Researcher: The surface this nanobody covers is a patch of loops, strand and helix on a DUF3108 domain-containing protein from Desulfobacterales.

Target: MFLGMHYAPAPAYSKIIPFVPGEKLEYAFRWKNIPAGSVQLEILPVKTFKDEQVYHFVLTAKTNKYIDKLYKVRDRIDAYADISMTRTVHYQKKQRGGRERNEVVAFDWPNNQAQYSNFGQKKEPIAVVDGSFDPLSAFYYSRTMDFEDGGQFECPITNGKKNGVGRLYVVGRETITLADGKTYDTYRLEPELNQFGGVFNKSNDATLQLWVTTDSKRIPVRIHSKVRVGHFIGELVSATGTQ

Starting nanobody: DVQLVESGGGLVQAGGSLRLSCAASGFTFSNYNMYWGRQAPGKGREWVSGIEPGGNRRAYASSVKGRFTISRDNAKNTLYLQMNNLKPEDTALYYCVKTDQPNSLYLGRRNVKGYWGQGTQVTVSS

Structure prediction before any mutation:
Amino acid sequence: MFLGMHYAPAPAYSKIIPFVPGEKLEYAFRWKNIPAGSVQLEILPVKTFKDEQVYHFVLTAKTNKYIDKLYKVRDRIDAYADISMTRTVHYQKKQRGGRERNEVVAFDWPNNQAQYSNFGQKKEPIAVVDGSFDPLSAFYYSRTMDFEDGGQFECPITNGKKNGVGRLYVVGRETITLADGKTYDTYRLEPELNQFGGVFNKSNDATLQLWVTTDSKRIPVRIHSKVRVGHFIGELVSATGTQ
Amino acid sequence: DVQLVESGGGLVQAGGSLRLSCAASGFTFSNYNMYWGRQAPGKGREWVSGIEPGGNRRAYASSVKGRFTISRDNAKNTLYLQMNNLKPEDTALYYCVKTDQPNSLYLGRRNVKGYWGQGTQVTVSS
């Protein structure tokens, strides 16, 4: 019985949410066709954050033991978005490897502000656009979209240090076969997030493509990133808790 | 009781621009996704663009990508469509649309149900 002040009156419309807590997606990544590591996307149980019910999205990424000798990656992102998928509520990114970070973005929506910190060292809050998502929550928000006739989608994005407009272009529909032989009917998508920091922001040759299933679940099955040092290809190897 | 009144159409040469407006009344405008649709001569109605209540999440048909911009002013209960680099294929009667259907920025051909205004004619000459 959760009749309380966390649950504001619903608007006249609500999104159809194609994912539930317990969903876990696992990806094998290759660099120049060499096994490089893994990524896991998981949705943990809904939790209460400052009187609001939120989804809890988790991304973990790690390099394998051979790539560790060149550059070790041990990253975790925790993103929290309201259960109506209208905005990010909290964001944390931890990097433990060749690069160390403990970044937090705290959102103050009554004042439309976000405050970034790294290892507890706070920067001045910045103004944020109402309805902004962090990049991980924006990815999950994109699964609520309908891609059948193509088009372009725009969404305000922030990393707590700067804001921008995330764009998602629907390129087309195609059937693809992954390295493990499994075949999927997919939409091929081109997200554009160049205005945000990181490796993609310093390269004019960065491209990102995403293949998601055409069914109502919109499961990403292939991720292709072309960066200055070559191609990274991530492919789905396990999907559990999908509904 | 729902009323949607479009304006701003006209005759324009290819490559030109127009800005459409839609005055809305009879409902709480700021609570709803709003849409532009159009109907070309001899064709069915089609979705052009959609915008969420907050005005910051938007979607566009691929045929208008990069040329059209949807916006809204919730204080004035008004929806806008800025149309740039117009082509003869954009010739159509343009409609403002409100729907009671589940919340998606994409209406599609099968989602033509809802409240459609009277429309405003846009004619693009070559």

Numbering is sequential along each chain, not by an antibody scheme.

Modeller: All structures and binding effects here are a model's plausible guesses, not measurements.

Researcher: Take D100->E with V112->I in CDR3. D100 grazes target Y13, and V112 has no steady contact. Binding up, down or flat?

Modeller: Up, by prediction, so this becomes the working design. Neither new residue holds a steady contact, but binder W47 now meets target D149 and binder L105 meets target I16. The effect may be indirect, through loop shape.

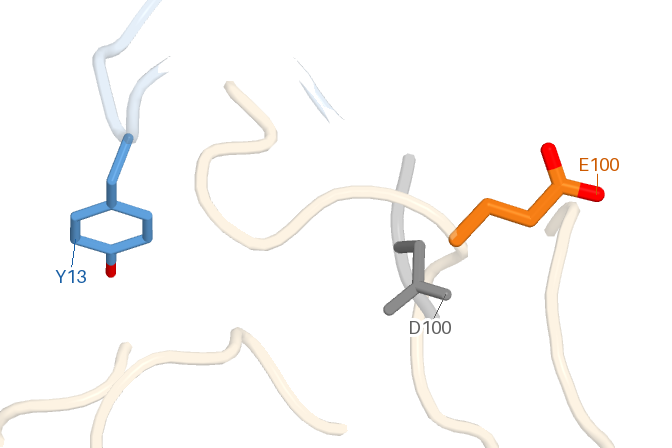
D100->E near target Y13, with the old side chain gray, the new one orange and target residues blue. Throughout, dashed lines are the polar contacts of just the one model drawn; a bond that most other predictions lack is treated as absent in the text.

Researcher: G54->R changes a CDR2 glycine with no steady contact. Which way does affinity shift?

Modeller: Neither way; it is likely about unchanged, and the working design stays. R54 forms a salt bridge with target D130 but sits near positive target R87, and binder R57 loses its hydrogen bond to target Y141. These may cancel.

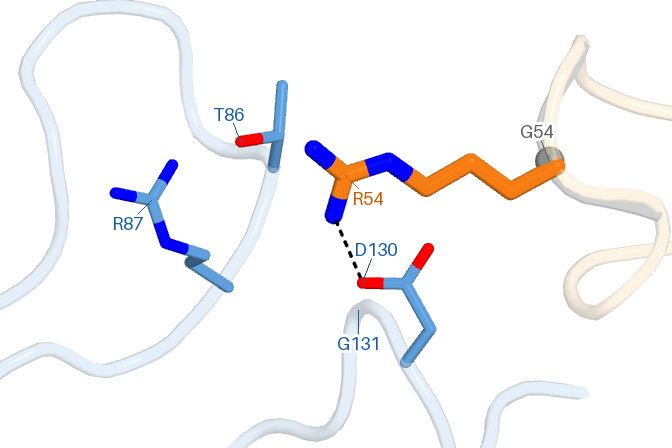
G54->R with target T86, R87, D130 and G131.

Researcher: In CDR2, R57 hydrogen-bonds to target Y141 and the T86 and G131 backbone, and lies against F133 and C155. Is R57->K expected to increase affinity?

Modeller: No, a large decrease is expected. The binder shifts, and K57 has no steady contact. Lysine keeps the charge but has fewer hydrogen-bond donors, which may matter in this background.

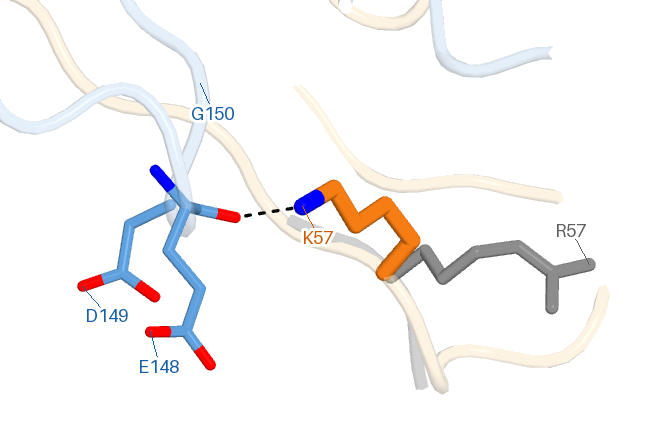
R57->K with target E148, D149 and G150, the old binder laid onto the new pose.

Researcher: R58->L comes with R109->W. R58 in CDR2 has a salt bridge and a backbone hydrogen bond with target E154; R109 in CDR3 brushes target D146 and D149. Does this mutant lose affinity?

Modeller: Yes, a loss is predicted, and the pose moves. L58 keeps the backbone bond without the salt bridge, and W109 only skims D149. Removing positive charges beside acidic residues may hurt, though neither edit is isolated.

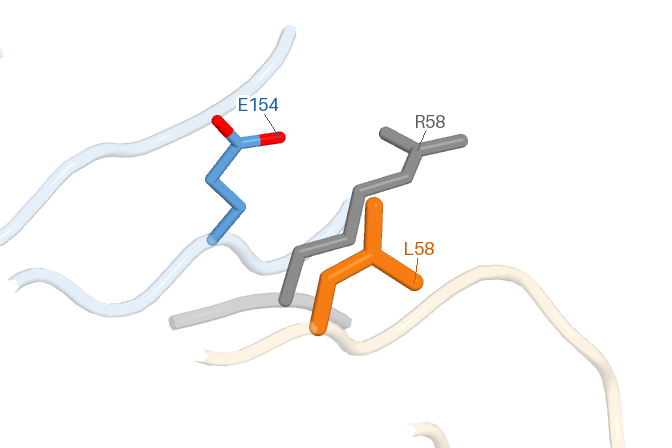
R58->L with target E154.

Researcher: G108 in CDR3 lightly touches target D146, D149 and F153. Binding after G108->L?

Modeller: Far down, in the prediction. L108 finds no steady partner, and binder W47 and R110 lose contacts with target D149. The loop may need glycine's small size or backbone freedom.

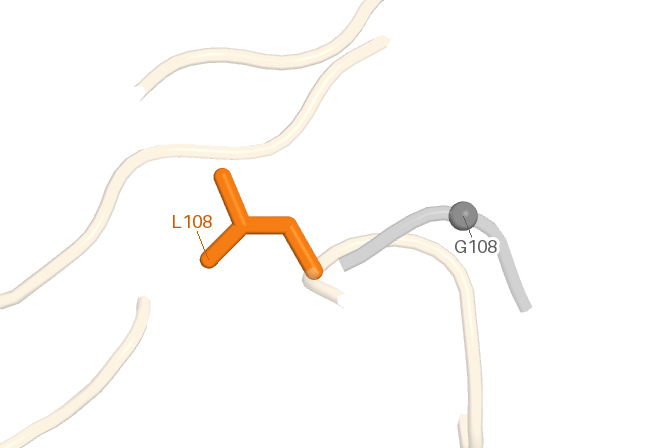
G108->L, the old binder laid onto the new pose.

Researcher: Q101 in CDR3 just reaches target P11. Where does Q101->Y move affinity?

Modeller: Downward; it likely drops. Y101 holds no steady contact, while binder W47 lets go of target D149 and binder L105 of target I16. Perhaps the ring unsettles the loop.

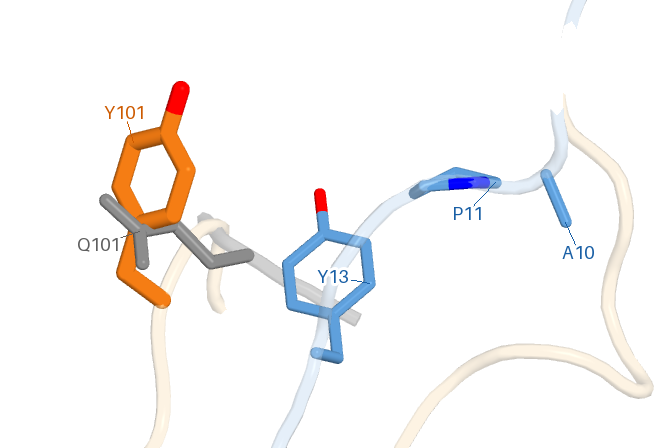
Q101->Y with target A10, P11 and Y13.

Researcher: Consider P53->S and R58->Y in CDR2 with L107->A and G108->P in CDR3. R58 pairs with target E154, P53 grazes target Y13, and the other two graze target F153. Is an increase expected?

Modeller: No, a large decrease is expected, and the model cannot place the binder reliably. Losing the salt bridge or stiffening the loop could contribute, but the edits cannot be separated.

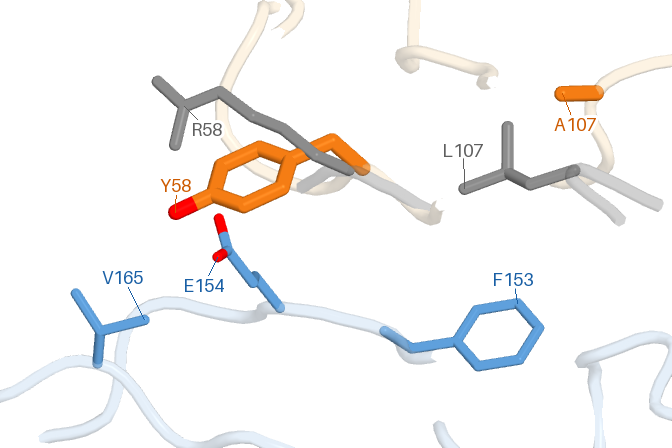
R58->Y and L107->A with target F153, E154 and V165, the mutant laid onto the earlier pose.

Researcher: G108->F replaces the glycine bordering target D146, D149 and F153. Is affinity lost?

Modeller: Yes, predicted affinity falls sharply. F108 does rest against target D149 and F153, but binder W47 leaves D149 and binder K65 leaves target Y169. As with leucine, bulk here seems to disrupt other contacts.

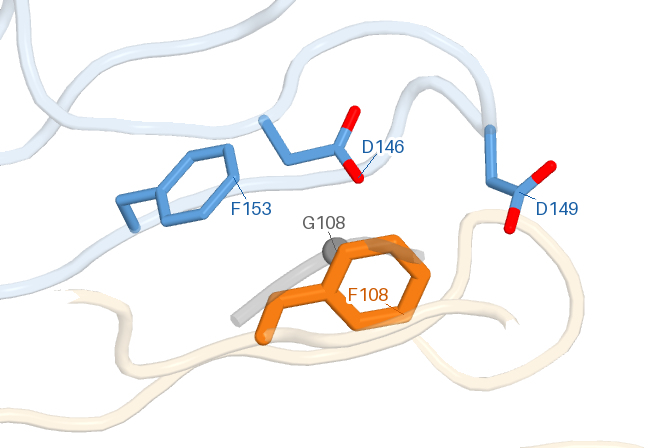
G108->F with target D146, D149 and F153.

Researcher: Take P53->G and A59->Q in CDR2 with P102->L and L105->K in CDR3. P53 skims target Y13, A59 rests on target F153, P102 has no steady contact, and L105 lies against target K15, I16 and T144. Up, down or flat?

Modeller: Predicted binding is far down, with no dependable pose. Lysine would put a charge beside target K15 and greasy I16, and glutamine might crowd F153, but no edit can be singled out.

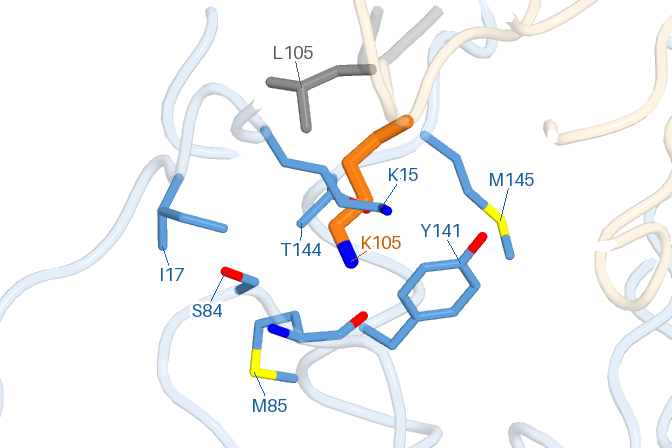
L105->K with target K15, I17, Y141, T144 and M145, the mutant laid onto the earlier pose.

Researcher: Now R57->K joins Y106->G, R110->K and K113->P in CDR3. R57 sits by target F133 and Y141, Y106 leans on target D146, R110 forms salt bridges with target E148 and D149, and K113 has no steady contact. Which way does affinity go?

Modeller: Upward; it likely rises, and this becomes the working design. K57 now bonds to the target's T86 and G131 backbone and lies against F133, Y141, C155 and P156. G106 brushes target T144, K110 touches target D149 without a salt bridge, and P113 meets target Y13. Since R57->K alone fares badly, the CDR3 edits presumably make lysine workable, though no single one earns the credit.

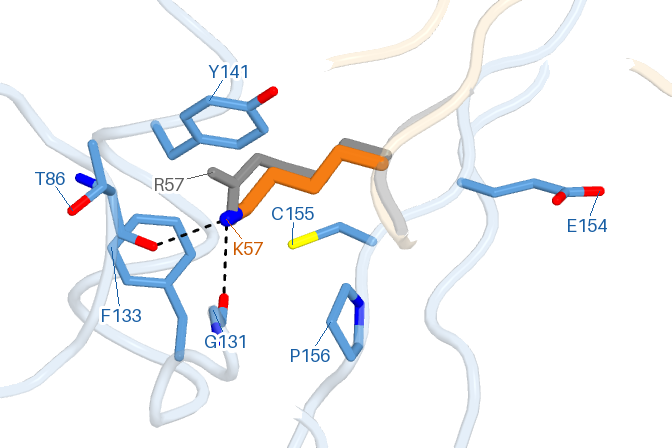
R57->K with target T86, G131, F133, Y141, C155 and P156.

Researcher: G54 now grazes target D130. Should G54->R increase affinity here?

Modeller: No, little change is expected, and the working design stays. R54 again pairs with target D130 near R87, while binder E52 loses target Y141. The neighbouring positive charge may again offset the salt bridge.

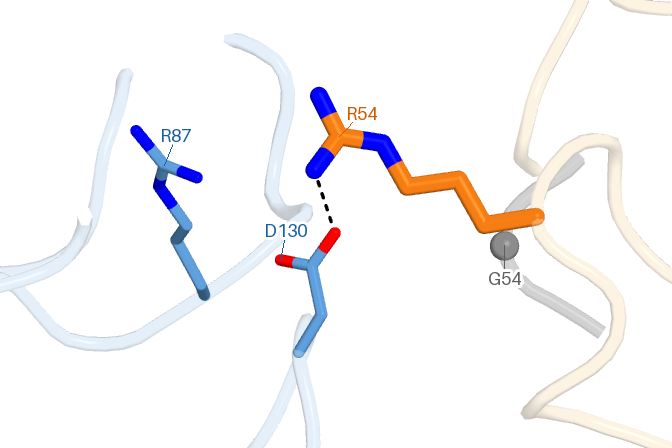
G54->R with target R87 and D130.

Researcher: K57->V comes with K110->R. K57 bonds to the target's T86 and G131 backbone, and K110 touches target D149. Does this mutant lose affinity?

Modeller: Yes, a large loss is predicted. V57 still touches target Y141 and C155, but its side chain cannot hydrogen-bond. R110 bonds to target T144 and D146, close to positive R218. The missing bonds at 57 are a plausible cause, though not an isolated one.

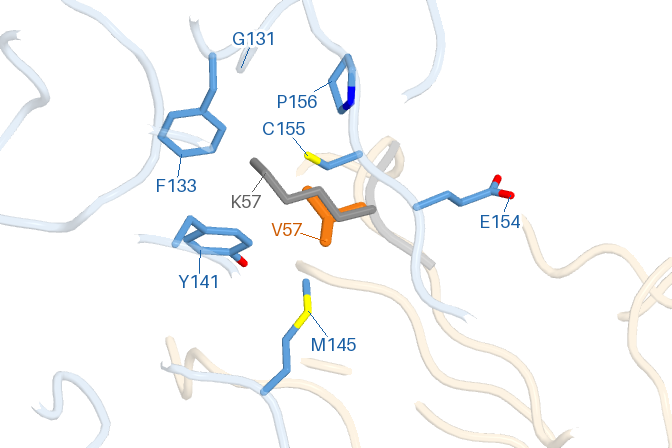
K57->V with target G131, F133, Y141, C155 and P156.

Researcher: A59 rests on target F153, and G108 grazes it. Binding after A59->P with G108->N?

Modeller: Far down, as modelled, with no reliable placement. Proline could distort the binder strand running beside the target, and replacing G108 may again upset CDR3.

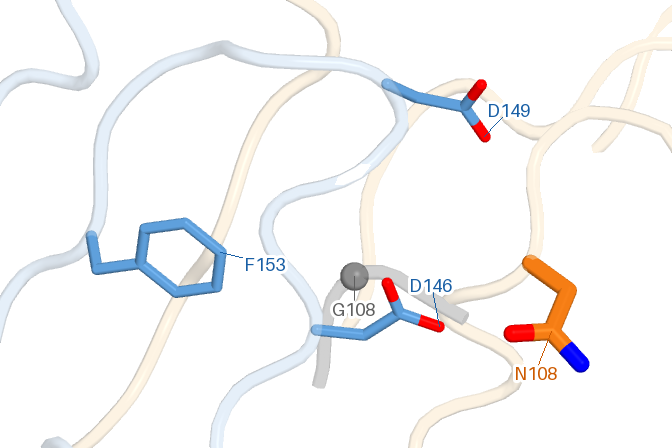
G108->N with target D146, D149 and F153, the mutant laid onto the earlier pose.

Researcher: E52 in CDR2 hydrogen-bonds to target Y141, and R109 brushes target I16 and D146. How does E52->Y with R109->S shift affinity?

Modeller: Downward; it likely drops, and the pose moves. Y52 keeps the bond to target Y141, and S109 gains hydrogen bonds to target D149, so these contacts do not explain the drop.

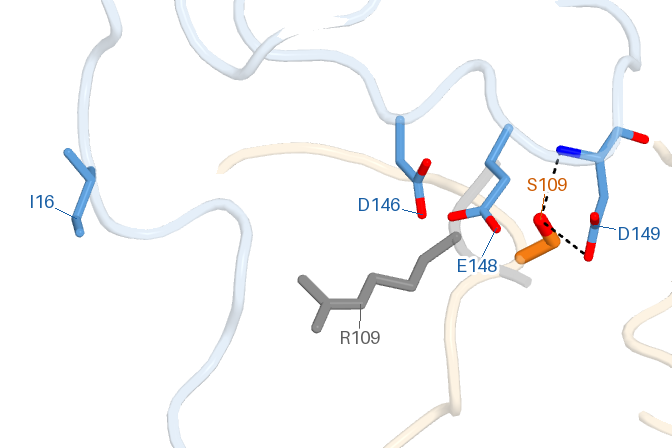
R109->S with target I16, D146, E148 and D149.

Researcher: N103 in CDR3 lightly touches target S14. Is N103->G expected to increase affinity?

Modeller: Yes, an increase is expected, and the edit is kept. G103 has no steady contact, but binder G106 gains a backbone bond with target T144, and binder L105 reaches target Y141 as binder E52 leaves it. Glycine may let the loop settle differently.

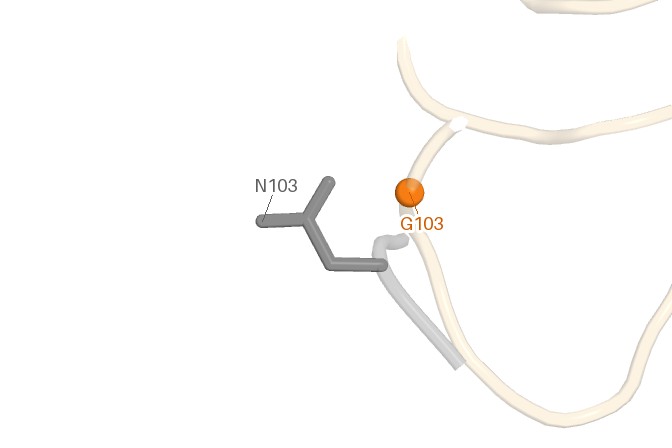
Close-up of N103->G.

Researcher: Which design is best overall, and what does this target want?

Modeller: The best carries R57->K, D100->E, N103->G, Y106->G, R110->K, V112->I and K113->P. It is predicted to bind far better than the start, with a confidently modelled interface.

Final nanobody: DVQLVESGGGLVQAGGSLRLSCAASGFTFSNYNMYWGRQAPGKGREWVSGIEPGGNKRAYASSVKGRFTISRDNAKNTLYLQMNNLKPEDTALYYCVKTEQPGSLGLGRKNIPGYWGQGTQVTVSS

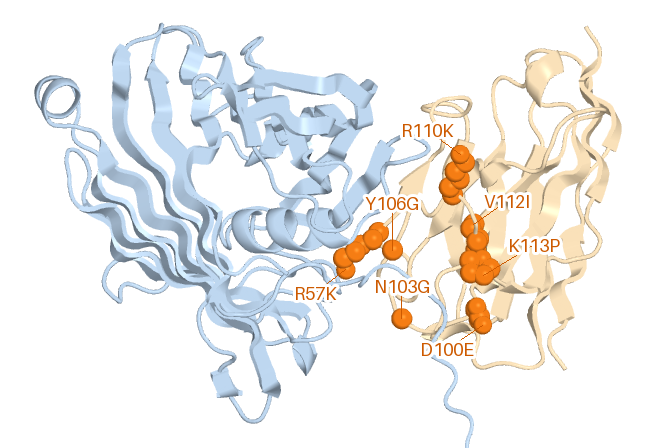
The final complex, target pale blue and binder pale orange, with side chains that differ from the start as orange spheres.

The predictions favor a long, positive side chain at binder 57, bonding to the target's T86 and G131 backbone; lysine serves only alongside the CDR3 edits. Binder R58 and Y60 pair backbones with target E154 and Q152, with R58 adding a salt bridge and small A59 resting on target F153.

In CDR3, they favor hydrophobic L105 against target I16, I17, Y141 and T144, and glycine at 103 and 108. Binder G106, L107 and K110 make backbone bonds to target T144, D146 and D149. They argue against bulk at 108, tyrosine at 101 and, less certainly, removing the positive charges at 57, 58 and 109. A salt bridge from 54, beside target R87, brings no clear predicted gain.